The target is ribosomal protein S8 from Chloropicon: MNTFSNFYSRVQNAQRLGDPLVSMPWTHKTWRLAIALKRLKYIEDFEISSKSEKSKGNFKKDFPKILLHLIPGGFSYLKQVSKPSRRVYRKAKDIKIHERPYGSFIVSTNLGLLSCQEAKTMNLGGEVLCEVY

The starting nanobody, numbered sequentially rather than by an antibody scheme: EVQLVESGGGLVQPGGSLTLSCAASGFSLRGYDIAWYRQAPGKKRELVAGVHYLGDTFYMDSVKGRFTISRDNAKNSVYLQMNSLRAEDTAVYYCATDPDDGISDFDDDNILWGQGTLVTVSS

Predicted structure:
């Protein structure tokens, strides 16, 4: 292994290519995003396993993996919004409903990851993690 | 003061059972995932099981069918019921959460860990 792709680019690339499956390392963050995407019906499902890809050398060990089951046409766009160098926060009153009927921004709130529609309805603000449509 | 505190570890015979507790203080577990990890002497810390803030659970293959994770947001706690214990389950068990909700790199090492609780399975 010579690169770690971020969640957004790996998932977007797999969707663009029509791959039904995309695998990446399990972390608390990839798990939180996978659950949100599944709950909001942008992906079909995900699986967590300890099976590792073959790695060379004695510096790498098996890591838990998360495998996303993609829906053909489930989304056409997935882009990171908040970045470590520039975090993006919105108060509930400043959250905008996504202009596309099935699009959303995913917002991290004190009740977990919500769509912008859900966060606004519940009067919760938070960090705007990504845009999906 | 934000922390996770594990308890419930001890000495148990093979085939026995234990319940571990993970209590949060200084913050509410509502909205957070909790995962249990374990570290045997001389080995890397490994993922065991997890519970999502909405209640969904997963288990790694080594413990599936024997361990059950649950959460009780009213008690601000997560539990790991361990049944049919084996010698290879001997380890220090830790609960952990990611308090940082920014998802900018997936290798972020800002995980809140408990102090650990020792489980020894010995005949």
């Amino acid at each position: 292994m010579n690169t770690f792709s971020n969640f957004y680019s790996r998932v977007q690339n797999a969707q663009r290519l029509g791959d039904p499956l995309v695998s990446m390392p399990w972390t608390h963050k990839t798990w939180r995003l996978a659950i949100a995407l599944k709950r909001l019906k942008y992906i079909e499902d995900f699986e967590i396993s300890s099976k590792s890809e073959k790695s060379k050398g004695n510096f790498k060990k098996d890591f838990p993996k998360i495998l996303l089951h993609l829906i053909p046409g489930g989304f056409s766009y997935l882009k990171q919004v908040s970045k470590p160098s520039r975090r993006v926060y919105r108060k509930a009153k400043d959250i905008k409903i996504h202009e596309r009927p099935y699009g959303s921004f995913i917002v991290s709130t004190n009740l977990g990851l919500l769509s912008c529609q859900e966060a606004k309805t519940m009067n919760l603000g938070g960090e705007v993690l990504c845009e999906v449509y | 003061e934000v922390q996770l505190v594990e308890s419930g570890g001890g000495l148990v015979q093979p085939g026995g059972s234990l319940t571990l507790s993970c209590a949060a203080s200084g913050f509410s577990l509502r909205g957070y995932d909790i995962a249990w990890y374990r570290q045997a002497p001389g080995k890397k810390r490994e993922l065991v099981a997890g519970v999502h803030y909405l209640g969904d659970t997963f288990y790694m293959d080594s413990v599936k069918g024997r361990f059950t994770i649950s959460r009780d947001n009213a008690k601000n706690s997560v539990y790991l019921q361990m049944n049919s214990l084996r010698a290879e389950d001997t380890a220090v068990y830790y609960c952990a959460t990611d308090p940082d909700d920014g998802i900018s790199d997936f290798d972020d090492d800002n995980i809140l860990w408990g102090q650990g609780t020792l489980v020894t399975v010995s005949s």

All structures and effects on binding described here are computed, and none has been measured.

The first design makes the change S104V in CDR3 and is predicted to bind worse than the starting sequence. Ser104 lies against the target's Lys83 and Pro84, whereas valine sits by Lys29 and Leu33, and the binder's Ile103 trades target Leu129 for Arg87. The more hydrophobic side chain may draw the loop into a poorer arrangement.

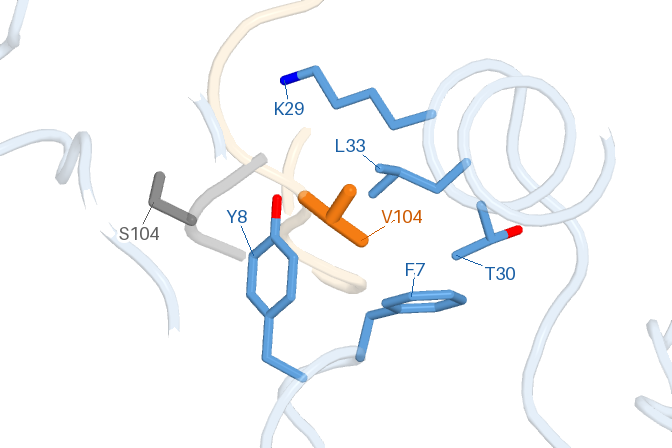
S104V near target Phe7, Lys29 and Leu33, with the old binder laid onto the new pose, the old side chain gray, the new one orange and target residues blue. Here and below, any dashes link polar atoms that lie close in one sampled model; the description keeps to bonds found in a majority of the models.

F106I, also in CDR3, is predicted to be harmless. Phe106 nestles among target Phe7, Tyr8, Lys29, Thr30 and Leu33, while isoleucine finds no lasting partner. The ring's contacts apparently contribute less than their extent suggests. With nothing gained, the start remains the parent sequence, the best so far and the basis for comparison.

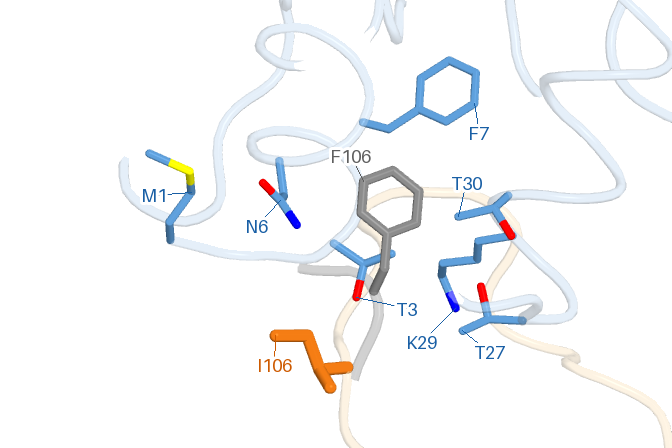
F106I beside target Asn6, Phe7, Lys29 and Thr30.

When H52Y is combined with F106I, the modelled interface deteriorates sharply. His52 in CDR2 touches target Ile35, and the larger tyrosine also reaches Trp31 and Arg32. Ile106 keeps only target Phe7. Hydrogen bonds from binder Gly31 to target Arg32 and from binder Tyr53 to the target's Leu113 backbone disappear. Since F106I alone is neutral, Tyr52 is the likelier cause, perhaps because it intrudes on Arg32.

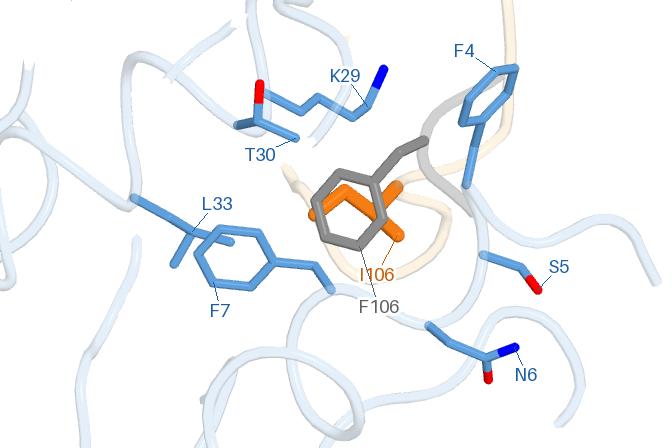
F106I with target Phe4, Phe7, Lys29 and Leu33.

The pair F58I and T97V is computed to be strongly unfavorable. Ile58 meets the same target residues as the phenylalanine, Trp26, Trp31 and Ile48, and residue 97 only grazes target His28 in either form. CDR3 gains polar contacts with target Lys29 and Arg32 but loses packing on Lys83 and Leu129. These modest differences do not explain so large a drop.

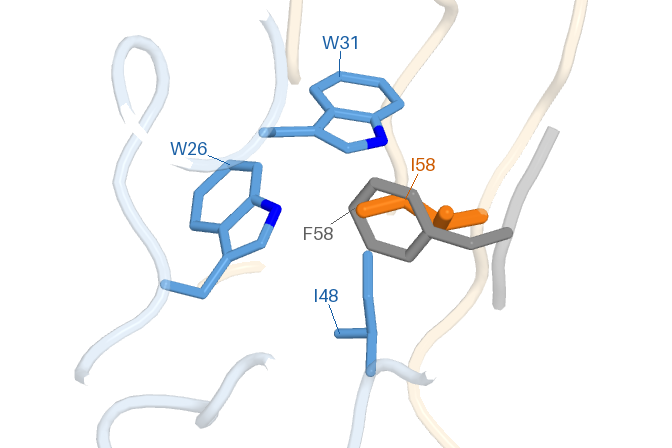
F58I against target Trp26, Trp31 and Ile48.

With G31R and Y53V together, the modelled interface improves. Gly31 in CDR1 offers only a backbone hydrogen bond to target Arg32, whereas the long arginine reaches Asn110, lying against it and hydrogen bonding to it. Val53 gives up the tyrosine's bond to the target's Leu113 backbone and merely brushes Leu111 and Gly112. This design cannot separate the two effects, and both changes enter the parent sequence.

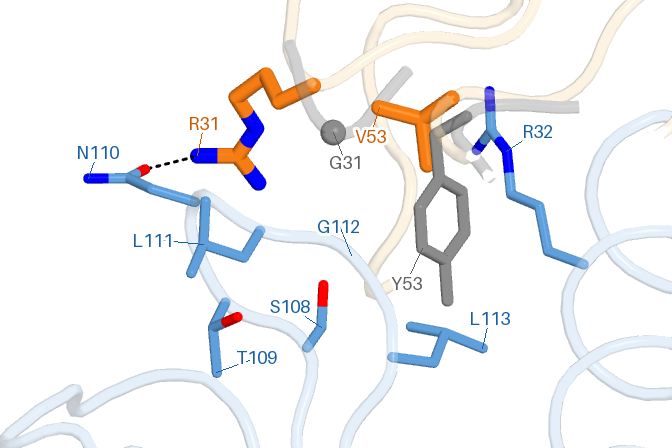
G31R and Y53V by target Arg32 and the stretch from Ser108 to Leu113.

Adding G102N and F106I is predicted to stabilize the complex. Gly102 hardly engages the target, but asparagine hydrogen bonds to its Gln80, Ser82 and Glu127 and rests against Pro84 and Arg87. An amide both donates and accepts hydrogen bonds, which plausibly suits this polar site of mixed charge. Ile106 again sheds the ring's contacts, and its earlier neutrality suggests that Asn102 supplies the gain. Both changes are carried forward.

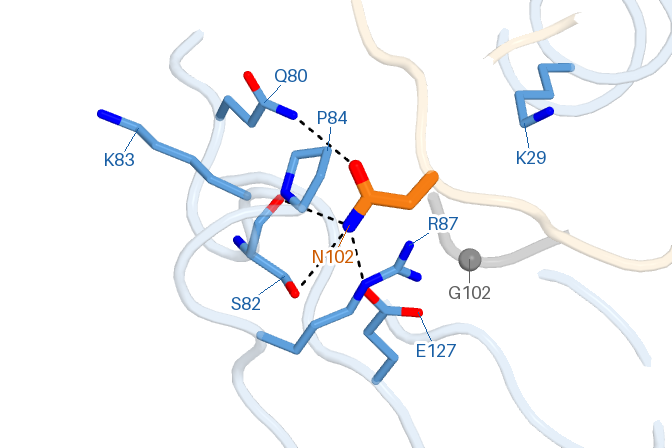
G102N among target Gln80, Ser82, Pro84, Arg87 and Glu127.

V53Y, which returns tyrosine to CDR2, is computed to be favorable. Where valine only skims target Leu111, tyrosine lies on Gly112 and restores the hydrogen bond to the Leu113 backbone. The binder's Arg31 also settles against target Leu111 and Gly112, so the two long side chains seem to hold this loop together. This design becomes the parent sequence.

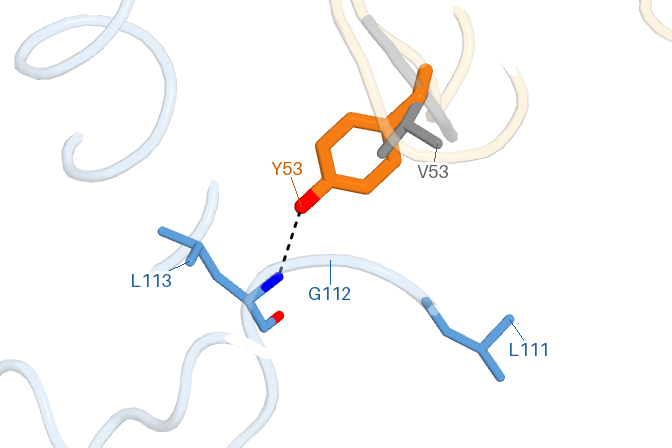
V53Y next to target Leu111, Gly112 and Leu113.

Predicted binding is about the same after F58V. Valine keeps the phenylalanine's contacts with target Trp31 and Ile48 but no longer reaches Trp26. Partial hydrophobic cover appears sufficient for this patch, though it brings no advantage, and the parent sequence keeps Phe58.

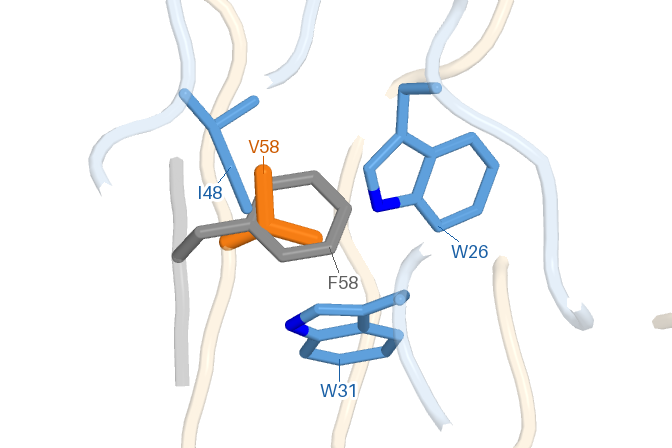
F58V facing target Trp26, Trp31 and Ile48.

A design carrying Y53F and D105G is predicted to bind worse. Phe53 lies on target Leu111 and Gly112 but has no hydroxyl to offer the Leu113 backbone. Gly105 likewise loses the aspartate's hydrogen bond to target Asn6. Either missing bond could account for the result, as could the extra flexibility that glycine gives CDR3.

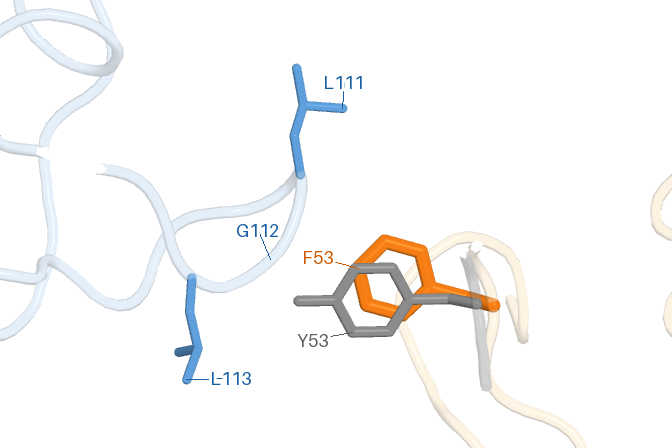
Y53F alongside target Leu111, Gly112 and Leu113.

R31N with N102S is predicted to destabilize the complex greatly. Asn31 stays on target Asn110 and Leu111 but lacks the arginine's hydrogen bonds to Ser108 and the Thr109 backbone. Ser102 bonds to target Arg87 and Glu127, leaving Gln80 and Ser82 behind. The nanobody shifts, and its Asp100 loses a salt bridge to target Arg87. Thinning both hydrogen bond networks at once may leave it poorly anchored.

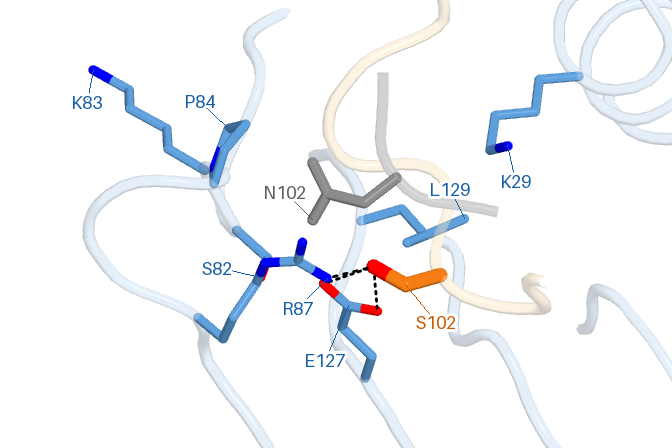
N102S near target Ser82, Pro84, Arg87 and Glu127.

Making D98A and N102D at once is computed to be highly unfavorable. No reliable bound arrangement emerges, so only the old contacts offer clues. Alanine removes the carboxylate with which Asp98 pairs with target Lys29. Aspartate at 102 replaces a hydrogen bond donor with a negative charge where the parent sequence meets target Glu127. Either could be costly.

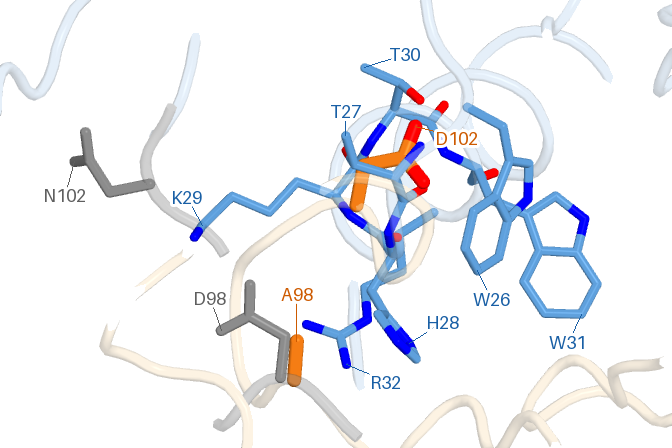
The N102D and D98A variant laid onto the parent sequence's pose, with target residues Trp26 through Arg32.

With R31S and I103V, the modelled interface deteriorates markedly. Serine retains only target Leu111 from the arginine's network. Ile103 fits against target Phe7, Lys29 and Leu33 and bonds through its backbone to Gln80, whereas valine makes only glancing contacts. The salt bridge from binder Asp100 to target Arg87 also goes. Lost reach at either position is a reasonable explanation.

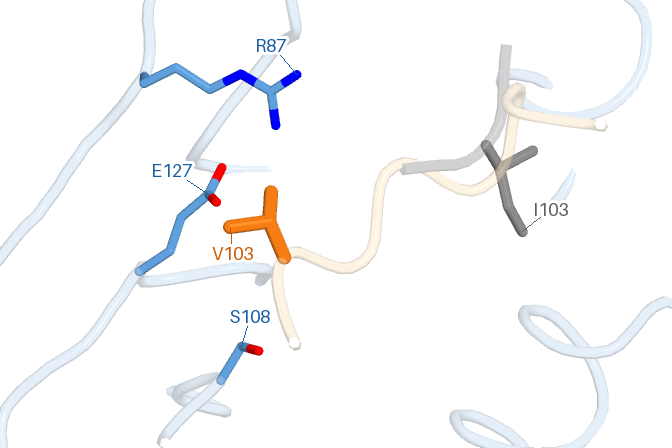
I103V with target Arg87, Ser108 and Glu127, the old binder superimposed on the new pose.

F58L and I103Q together are predicted to be harmless. Leucine covers the same target residues as Phe58. Gln103 leaves the isoleucine's place by target Phe7, Lys29 and Leu33 and touches Asn6 instead. Unless the changes offset each other, hydrophobic packing at 103 seems dispensable. Neither is adopted.

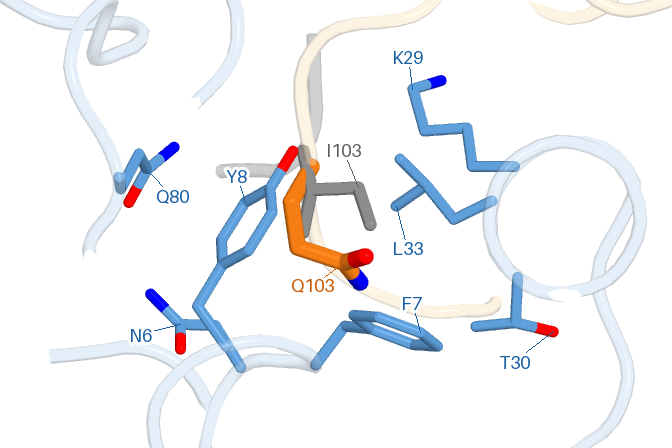
I103Q amid target Asn6, Phe7, Lys29, Leu33 and Gln80.

The design with N102E alone is predicted to bind far worse. Glutamate forms a salt bridge with target Arg87 and a hydrogen bond to Tyr89, but abandons the asparagine's bonds to Gln80, Ser82 and Glu127. Nearby, binder Asp101 comes away from target Leu113 and Leu129. A longer, negatively charged side chain with no hydrogen to donate probably cannot occupy the site beside target Glu127, and the new salt bridge does not appear to compensate.

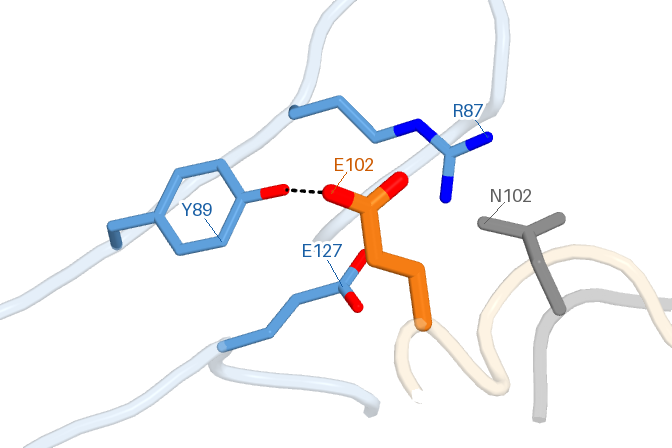
N102E by target Arg87, Tyr89 and Glu127, with the old binder overlaid on the new pose.

The combination of D100Q and I103L is predicted to be harmful. Gln100 keeps a backbone hydrogen bond to target Arg32 and removes a negative charge near Glu127, but forfeits the salt bridge with Arg87. Leu103 spreads onto target Phe4, Leu113 and Leu129, while binder Asp101 loses its hold on both of those leucines. The new packing may not repay what the neighboring positions lose.

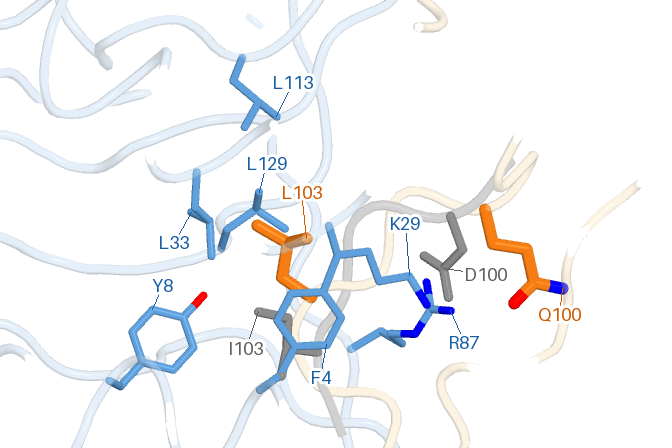
I103L and D100Q with target Phe4, Lys29, Leu33, Arg87, Leu113 and Leu129.

H52L together with D101K is predicted to destabilize the complex severely. Asp101 pairs with target Arg32, hydrogen bonds to Ser108 and lies against Leu113 and Leu129, whereas lysine only grazes Ser108 and Glu127. Leu52 keeps the histidine's contacts with target Trp31 and Ile35 and, like tyrosine earlier, adds Arg32. The nanobody moves, and its Arg31 loses the bond to target Ser108. Reversing the charge next to an arginine is a plausible cause, though the change at 52 may contribute too.

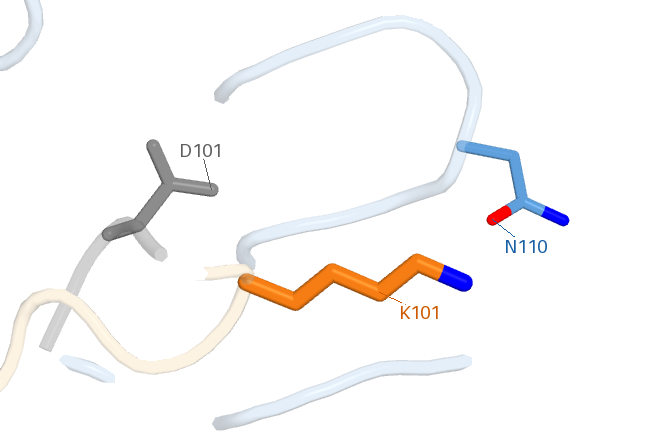
D101K and target Asn110, with the old binder placed on the new pose.

Combining D33G in CDR1 with F58W in CDR2 is computed to be very unfavorable, and the nanobody cannot be placed on the target with confidence. In the parent sequence, Asp33 forms a salt bridge with target Arg32, hydrogen bonds to His28 and touches Trp31, and glycine has no side chain to do the same. Tryptophan may also be too bulky for the space Phe58 fills against target Trp26, Trp31 and Ile48. The two explanations cannot be told apart here.

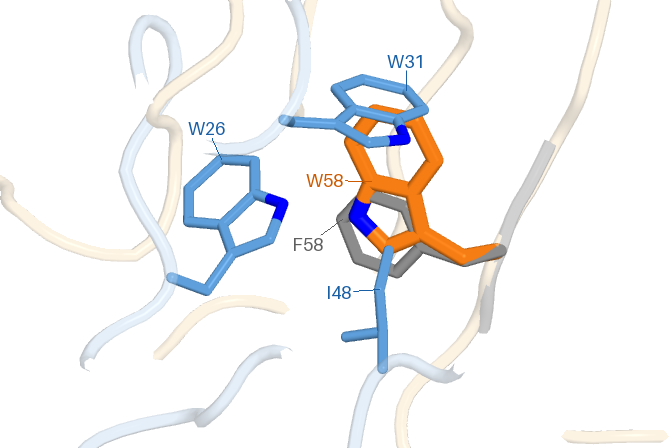
F58W by target Trp26, Trp31 and Ile48, with the variant superimposed on the parent sequence's pose.

A design pairing R31N with V51I is predicted to bind much worse. Residue 51 in CDR2 hardly meets target Trp31 as either valine or isoleucine. Asn31 bonds to the target's Asn110 backbone and lies on Leu111, but misses Ser108, Thr109 and Gly112. Binder Thr97 and Asp100 also lose their respective links to target Arg32 and Arg87, just as in the other design with Asn31. That repetition points to the loss of the arginine, although an effect of Ile51 within the nanobody cannot be excluded.

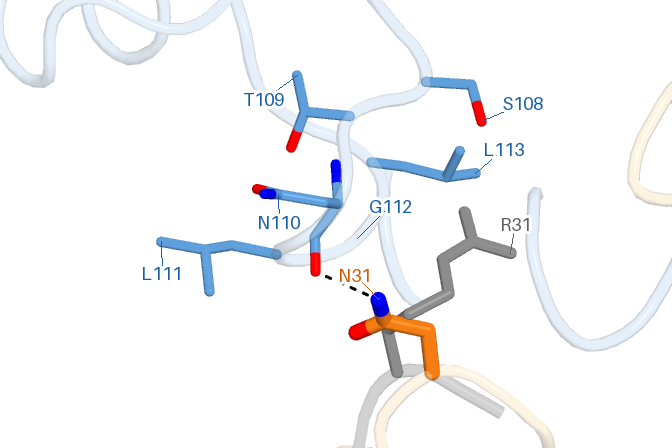
R31N along target residues Ser108 through Leu113.

The best design overall is the parent sequence reached with V53Y: EVQLVESGGGLVQPGGSLTLSCAASGFSLRRYDIAWYRQAPGKKRELVAGVHYLGDTFYMDSVKGRFTISRDNAKNSVYLQMNSLRAEDTAVYYCATDPDDNISDIDDDNILWGQGTLVTVSS

It differs from the start by G31R, G102N and F106I and is predicted to bind far better, with a confidently modelled interface.

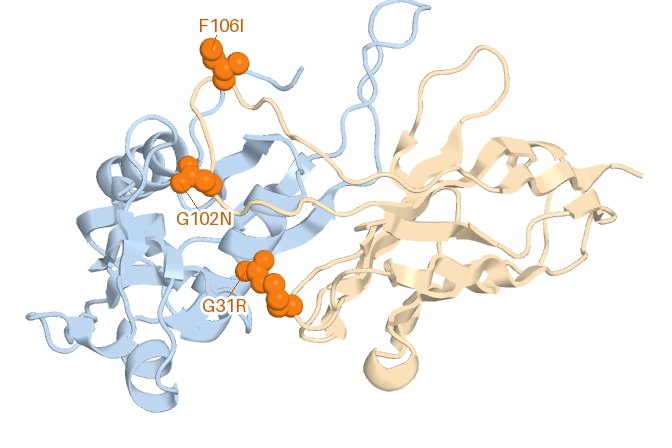
The whole final complex, with the target pale blue, the binder pale orange and the side chains changed by G31R, G102N and F106I as orange spheres.

The predictions favor a binder that holds this target through well-placed polar side chains. The target stretch from Ser108 to Leu113 is best served by a long hydrogen bond donor, arginine, at binder position 31 and by tyrosine at 53. The site formed by target Gln80, Ser82 and Glu127 favors the short, neutral amide of asparagine at 102. Binder aspartates at 33, 98, 100 and 101 complement target Lys29, Arg32 and Arg87 and look worth keeping, although each is replaced only alongside another change. Position 58 covers target Trp26, Trp31 and Ile48 with phenylalanine, and valine or leucine appears tolerated, while the packing at 103 and 106 seems to matter less.

The computed results argue against a negative charge at 102, valine at 53 or 104, and shorter side chains at 31. With less certainty, because the changes come in pairs, they also argue against replacing His52, placing tryptophan at 58, and removing or reversing the negative charges that face the target's basic residues.